Q: What chemical problem does this site on tRNA 5-carboxymethoxyuridine methyltransferase pose for a binder?

A: It mixes basic and acidic side chains with aromatic and aliphatic surfaces. A binder has to cover the greasy parts while compensating polar groups for the water they lose.

Q: The target sequence is: MTKTDRNFDDISHKFAKNIYGTNKGKIREAIVWQELENILANYPADKPLTILDAGGGQGQIACRLAKLGHEITVCDISEQMLELARKQAEQENLQLNFIHCPIQDLEQFIKTQFDIVICHAVLEWVAEPIQIIQSLKKHLKQDGYLSLMFYNYHGLLFKTVTLGNFGYTQSGLAKRKKKTLSPDYPRDPNHVYQWLNQQNFEIINKTGIRVFHDYLTNKSKAETHFAELLAIEKQYCQTEPYINLARYILVTAKLLNAN

The starting design, a 90-residue minibinder, is: MESLREIVRRAARRRLREVSADDVEGRRLLREALRIAERAEGMSDEELFLRVARAAYEIFGEHALRIVYRLFDREPGGMGDPPAILVDLV

The two are predicted to dock like this:
């Protein structure tokens, strides 16, 4: 058997099944999708929307939105990630627009403004997060919605220290000079909120992704009682102080009218 | 012809020498990847890759695939993120 398209399709499918079928993946999918549905509820149910998935990776959310009839554009700096997304879309008989570029360069490729802009799990990789938010704003219609999810510094710190890893440092690690495998810039939520506010966004809500799951002392309960855990995650995902314990924070924001 | 098992072992050992001690979760993945590779005799390259990817997802969640690619990005024959042999597997 050759190392061809069949083998790539098989691994991409198995990767999605084995990875997003985990308890962490199921919690993320359920809560992120719930918030996307809340955004969609602001629009007529039968109106196709234009949606940008900026830094969309393997395209799971983008494909799901395309199934609903929306016009989806995905951009990502990684051609390998886009190829996974293309294969997913082909497998499901979906048409998506793909642009290989960094988010800050998207203006060079399209001038389109979208009804909804999604940017999930990107800010923690970039040195200039305000530049990213400004680029997203340029591609968002007035009164449009931004769905912005980022890696939560507070959740990382809390988990790391409570596991007894006292060697972890907070000082300037978002601008590390040393090589890391982890994301370079876990984000302080209050900085992200300030940046959005400065860019004329109104924060509609804040949602924690996995506010309890990662702290279970009896980890088998996540398997044996998953439906109960998911219900509790949904119940508390927008409740202080639990939002700040989340592994990721998802912000739903609306671009205010220019004045 | 080098197996994915040997590529994972070499990449994880190299990364453990390079990666900051402060990157606790990254180093945890690297040690787990070595453990998986050591137990992988007779395992297909596909199954090995999926086990490493699952370990990454248990630690990092949404970042898993990008972190697996970063693990390998300076291996001989790499295409930026993943090594060429991983691309050829697909």
């Amino acid at each position: 058997m050759t190392k061809t398209d069949r083998n790539f399709d098989d691994i991409s499918h198995k990767f999605a099944k084995n990875i997003y079928g985990t308890n962490k993946g199921k919690i993320r999918e359920a809560i992120v999708w719930q918030e996307l549905e809340n955004i969609l509820a602001n629009y007529p149910a039968d109106k196709p929307l234009t949606i940008l998935d900026a830094g969309g990776g393997q395209g799971q959310i983008a494909c799901r939105l395309a199934k609903l009839g929306h016009e989806i554009t995905v951009c990502d700096i990684s051609e390998q990630m886009l190829e996974l997304a293309r294969k997913q879309a082909e497998q499901e008989n979906l048409q998506l627009n793909f642009i290989h570029c960094p988010i800050q360069d998207l203006e060079q490729f399209i001038k389109t403004q979208f009804d909804i802009v999604i940017c999930h799990a990107v800010l923690e990789w970039v040195a200039e997060p305000i530049q990213i938010i400004q680029s997203l704003k340029k591609h968002l219609k007035q009164d449009g919605y931004l769905s912005l999810m980022f890696y939560n510094y507070h959740g990382l710190l809390f988990k790391t220290v409570t596991l007894g890893n006292f060697g972890y440092t907070q000082s300037g690690l978002a601008k590390r000079k040393k090589k890391t495998l982890s994301p370079d810039y876990p984000r302080d939520p209050n900085h992200v909120y300030q940046w959005l506010n400065q860019q004329n966004f109104e924060i509609i809500n804040k949602t924690g992704i996995r506010v309890f799951h990662d702290y279970l002392t009896n980890k088998s309960k996540a398997e044996t009682h998953f439906a109960e855990l998911l219900a509790i995650e949904k119940q508390y995902c927008q409740t202080e102080p639990y939002i700040n314990l989340a592994r990721y924070i998802l912000v739903t924001a609306k671009l205010l009218n220019a004045n | 012809m080098e197996s994915l098992r040997e590529i994972v072992r070499r990449a994880a050992r190299r990364r453990l020498r390079e990666v900051s001690a402060d990157d606790v979760e990254g180093r945890r993945l690297l040690r787990e990847a070595l453990r998986i590779a050591e137990r992988a005799e007779g395992m297909s390259d596909e199954e090995l890759f999926l086990r490493v990817a699952r370990a990454a997802y248990e630690i990092f969640g949404e970042h898993a695939l990008r972190i697996v690619y970063r693990l390998f990005d300076r291996e001989p024959g790499g295409m930026g993120d993943p090594p060429a042999i991983l691309v050829d597997l697909v």

How should I read the effects of mutating this binder?

A: Structures and binding effects alike are computed, and only experiments could confirm them. Each candidate is built on the running best and compared with it.

Q: Binder Y69, in helix 4, rests against target M81. Say what Y69F does to the interaction with the target.

A: It is predicted to tighten it, and is carried forward. F69 touches target Q80 as well as M81. Elsewhere, binder R54 reaches target T22, and binder R66 hydrogen-bonds to the backbone of target G55. The ring may settle better without its hydroxyl.

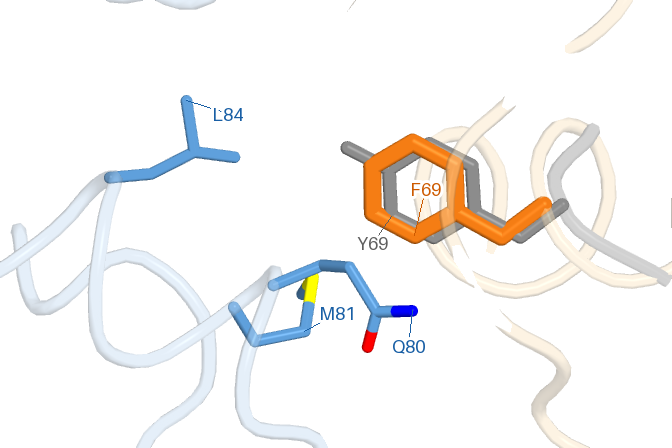
Y69F beside target Q80, M81 and L84, with the old side chain gray, the new one orange and target residues blue. Only one of the repeated predictions is pictured each time, with dashes for its possible hydrogen bonds; the text goes by what most predictions agree on, which may be fewer bonds.

Q: Binder I7, in helix 1, has no steady target contact. In the loop before helix 4, G61 grazes target K24, while E62 lies against target R28 and Y248 and pairs with R210. Would I7F+G61D+E62K leave the binder binding any differently from the running best?

A: Yes, more strongly by prediction, so all three stay. D61 forms salt bridges with target R28 and R210 and touches K24 and Y248. K62 contacts target A121, Y248 and, despite the like charge, R28. F7 finds no lasting partner. The acid may be better placed at 61, but this candidate cannot assign credit to one mutation.

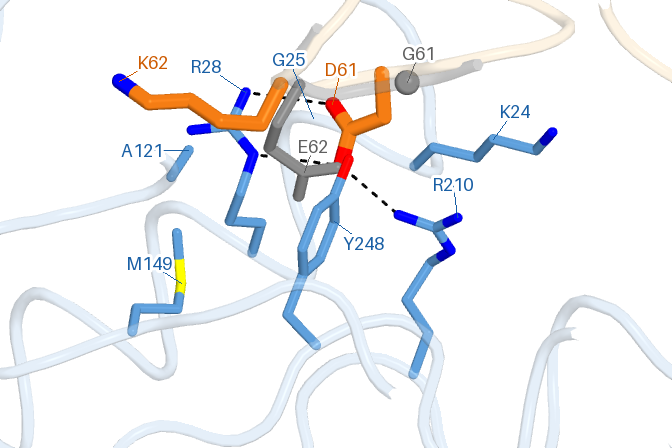
G61D+E62K among target K24, R28, A121, R210 and Y248.

Q: Binder H63, in helix 4, hydrogen-bonds to target E124 and touches W125, Y151, P183 and Y248. Does H63D favour binding or disfavour it?

A: It favours it in the model and joins the running best. D63 gives up target Y151 but hydrogen-bonds to W125 and Y248. Those bonds plausibly outweigh the cost of sitting near the target's negative E124.

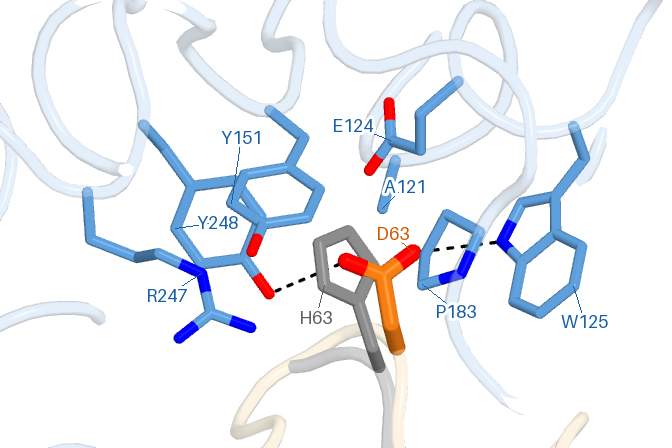
H63D with target E124, W125, Y151, P183 and Y248.

Q: Binder R51, in helix 3, makes no consistent contact with the target. What does R51E do to the interaction?

A: It is predicted to loosen it, so R51 stays. E51 has no partner either. Binder D22 gains a salt bridge to target K178, but binder G26 loses its hydrogen bond to target S182, and binder R54 and E58 leave target T22. No direct contact explains the result.

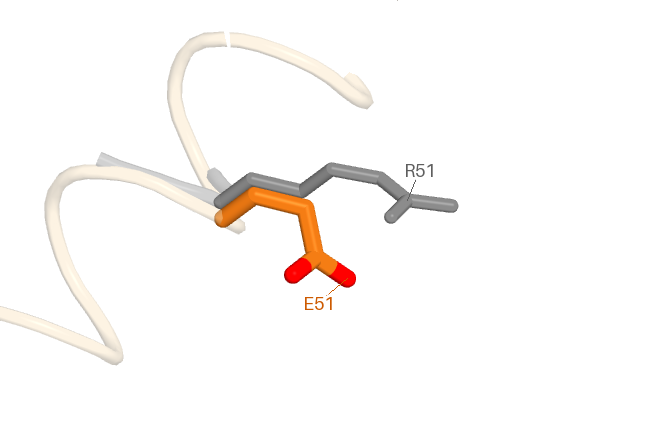
R51E, with no target residue close enough to draw.

Q: Binder E18, in helix 1, has a marginal contact with target K179. Would E18A make it bind any differently?

A: No, essentially no differently in the prediction, and it is not adopted. A18 does not engage the target, suggesting that this charge pairing contributes little.

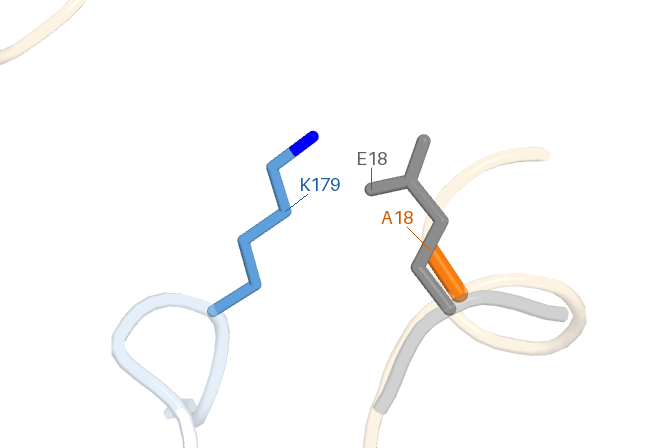
E18A near target K179.

Q: Binder R54, in helix 3, hydrogen-bonds to the backbone of target N18 and leans on T22. Does R54K favour binding or disfavour it?

A: Neither, it seems from the model, and R54 remains. K54 only brushes target N18 and I19, so the arginine's contacts appear dispensable.

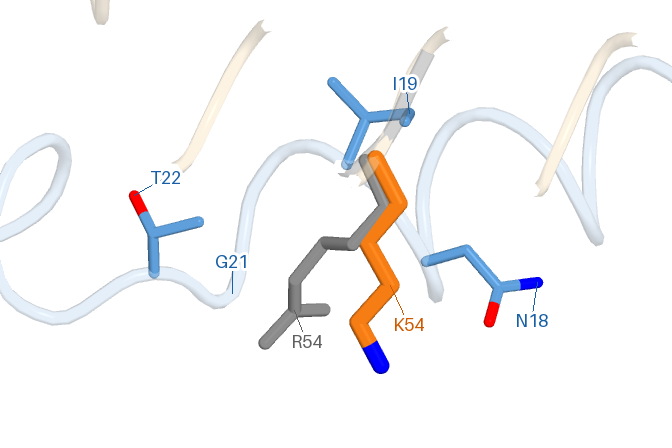
R54K beside target N18, I19, G21 and T22.

Q: Binder R66, in helix 4, forms a salt bridge with target D76, bonds to the G55 backbone and lies against M81 and W125. Say what R66F does to the interaction.

A: It is predicted to loosen it greatly, and is dropped. The binder cannot be placed reliably, so its new contacts are unknown. Losing the charge and the hydrogen-bond donors is a likely cause, though ring shape could also matter.

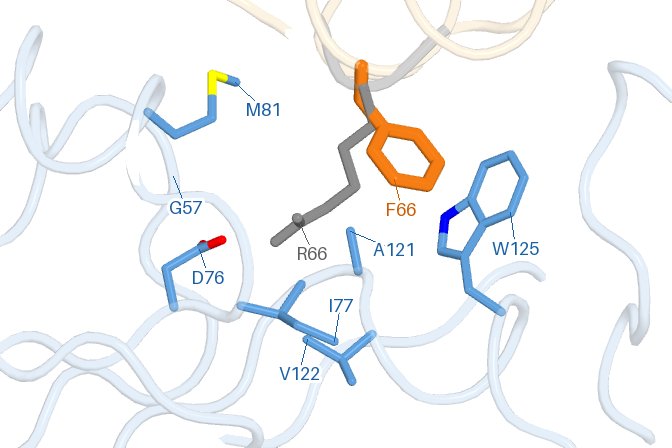
R66F with target G57, D76, I77, M81 and W125.

Q: Binder L50, in helix 3, sits against target F15. Would L50I change how it binds?

A: Not appreciably, by prediction, so L50 is retained. I50 keeps target F15 and adds N18. Either aliphatic shape seems to serve here.

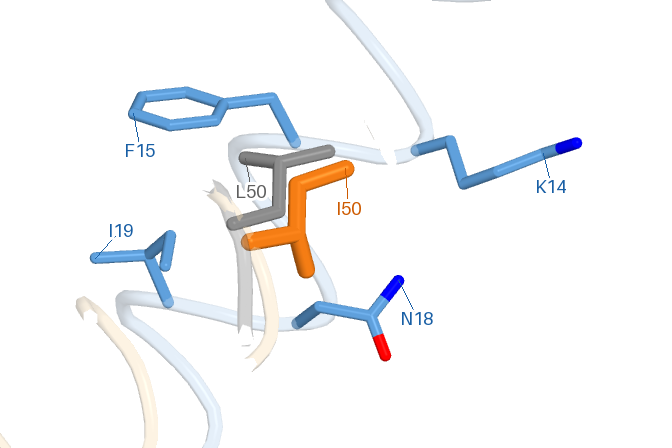
L50I near target K14, F15, N18 and I19.

Q: Binder I67, in helix 4, touches target W125 and L181. Does I67V favour binding or disfavour it?

A: It is computed to favour it, and is kept. V67 touches the same target residues, so the contacts do not explain the gain. Perhaps the smaller side chain fits with less crowding.

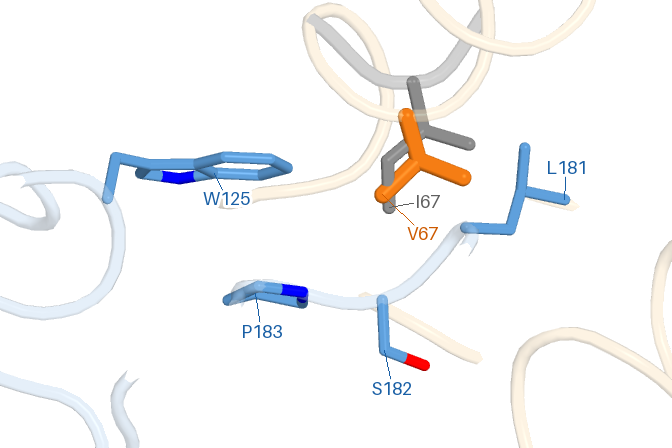
I67V with target W125, L181, S182 and P183.

Q: The binder's loop residue D61 pairs with target R28 and R210 and contacts K24 and Y248. What does D61N do to the interaction?

A: It loosens it sharply in the model, so D61 stays. N61 hydrogen-bonds to target R28 and still touches Y248, but the salt bridges vanish, and contacts gained elsewhere do not compensate. Asparagine is nearly the same size as aspartate, which points to the negative charge as what counts.

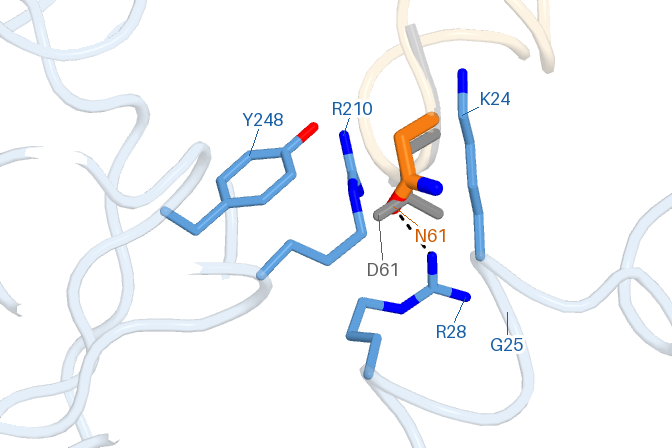
D61N among target K24, G25, R28, R210 and Y248.

Q: Binder E47, in helix 3, has no regular target partner. Would a candidate with E47W bind any differently from the running best?

A: Yes, far more weakly by prediction, and it is discarded. W47 makes no stable contact, yet the binder shifts on the target. Binder E18, G26 and R54 lose their links to target K179, S182 and T22, respectively. The shift may account for the loss, but its cause is unclear.

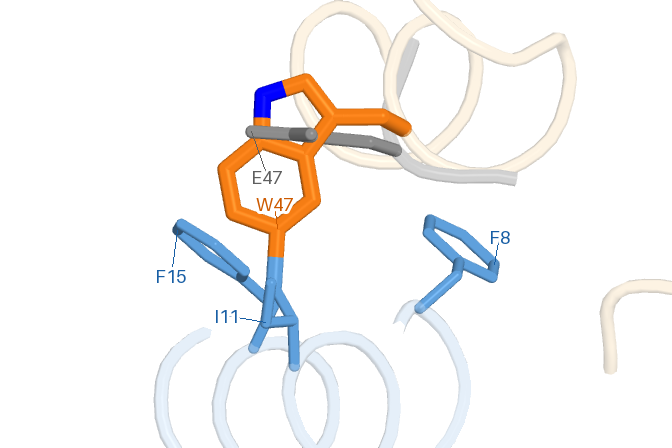
E47W with target F8, I11 and F15.

Q: Binder V24, in helix 2, touches target N165. In helix 3, E47 has no partner and A53 skims target I19. Does V24E+E47W+A53L favour binding or disfavour it?

A: Neither, the prediction suggests, and the running best is unchanged. E24 hydrogen-bonds to target N165, W47 grazes target K14, and L53 nestles against target F15 and I19. The binder's C-terminal region also gains contacts with target Q80 and L84. Since E47W alone fares so poorly, one or both companions seem to offset it, but neither is isolated.

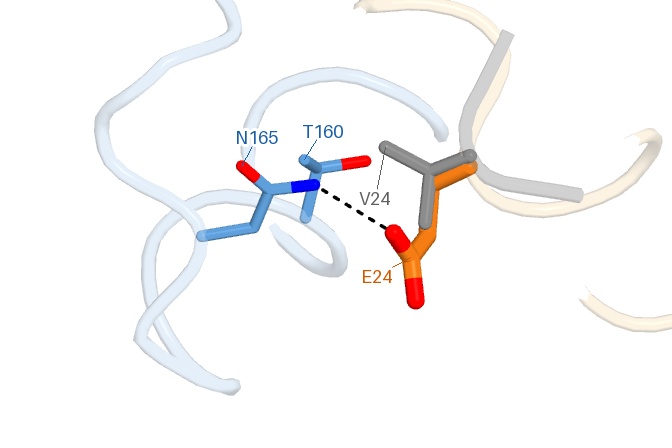
V24E beside target T160 and N165.

Q: Binder A33, in helix 2, has no sustained contact with the target. Say what A33V does to the interaction.

A: Nothing notable; the modelled interaction holds, and A33 stays. V33 also lacks a partner, which probably explains the tolerance. Binder V19 gains target T180, while binder E18 loses its salt bridge to target K179.

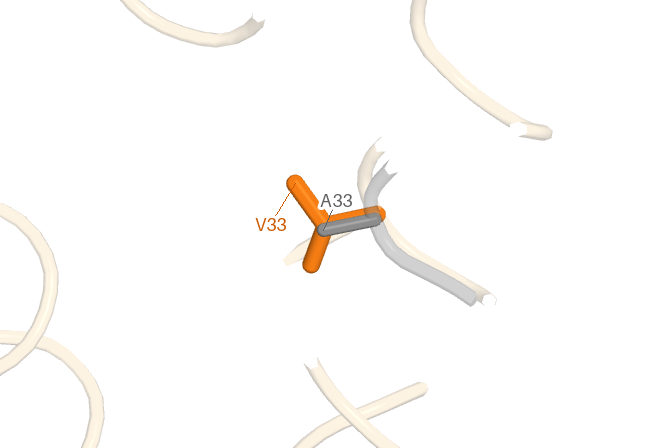
A33V, with no target residue near enough to show.

Q: Binder R66 still engages target D76, G55, M81 and W125. Would R66V leave it binding any differently?

A: Yes, more weakly in the prediction, so the arginine remains. Of those partners, V66 keeps only W125. Valine, like phenylalanine, can supply neither the salt bridge nor the side-chain hydrogen bond, which suggests that hydrophobic contact is not enough here.

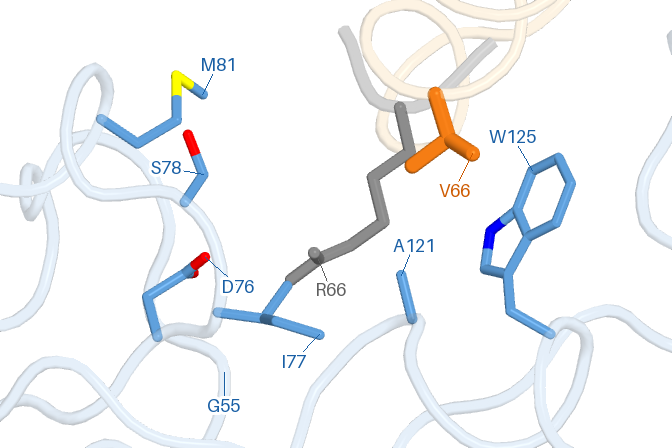
R66V with target G55, D76, M81 and W125.

Q: Which design is best overall?

A: The one carrying I7F+G61D+E62K+H63D+I67V+Y69F. It is predicted to bind far better than the start, with a confidently modelled interface.

Its sequence is: MESLREFVRRAARRRLREVSADDVEGRRLLREALRIAERAEGMSDEELFLRVARAAYEIFDKDALRVVFRLFDREPGGMGDPPAILVDLV

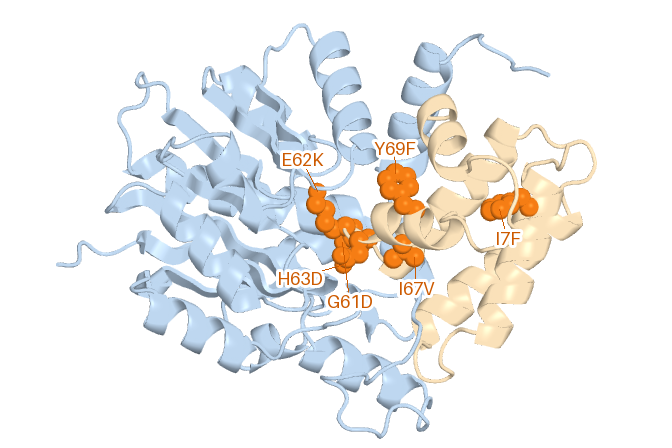
The final complex, with the target pale blue, the binder pale orange and side chains that differ from the start as orange spheres.

Q: What does this target want from a binder?

A: The predictions favour an interface centred on binder helix 4 and the loop before it. They favour an acid at 61 facing target R28 and R210, aspartate at 63 accepting hydrogen bonds from target W125 and Y248, and arginine at 66 reaching target D76 and the G55 backbone. Beside these, valine suits 67, against target W125 and L181, and phenylalanine suits 69, against target Q80 and M81.

The model also has binder R70 paired with target D184, binder E25 with target R247, and the binder's aromatic Y57 and F60 on target Y20 and P183, respectively, though no candidate tests these positions. Binder positions 18, 33, 50 and 54 tolerate the substitutions tried.

The predictions argue against neutralising 61, making 66 hydrophobic, reversing the charge at 51 or introducing tryptophan alone at 47. Those last two cases warn that a residue without a steady target contact is not necessarily free to change.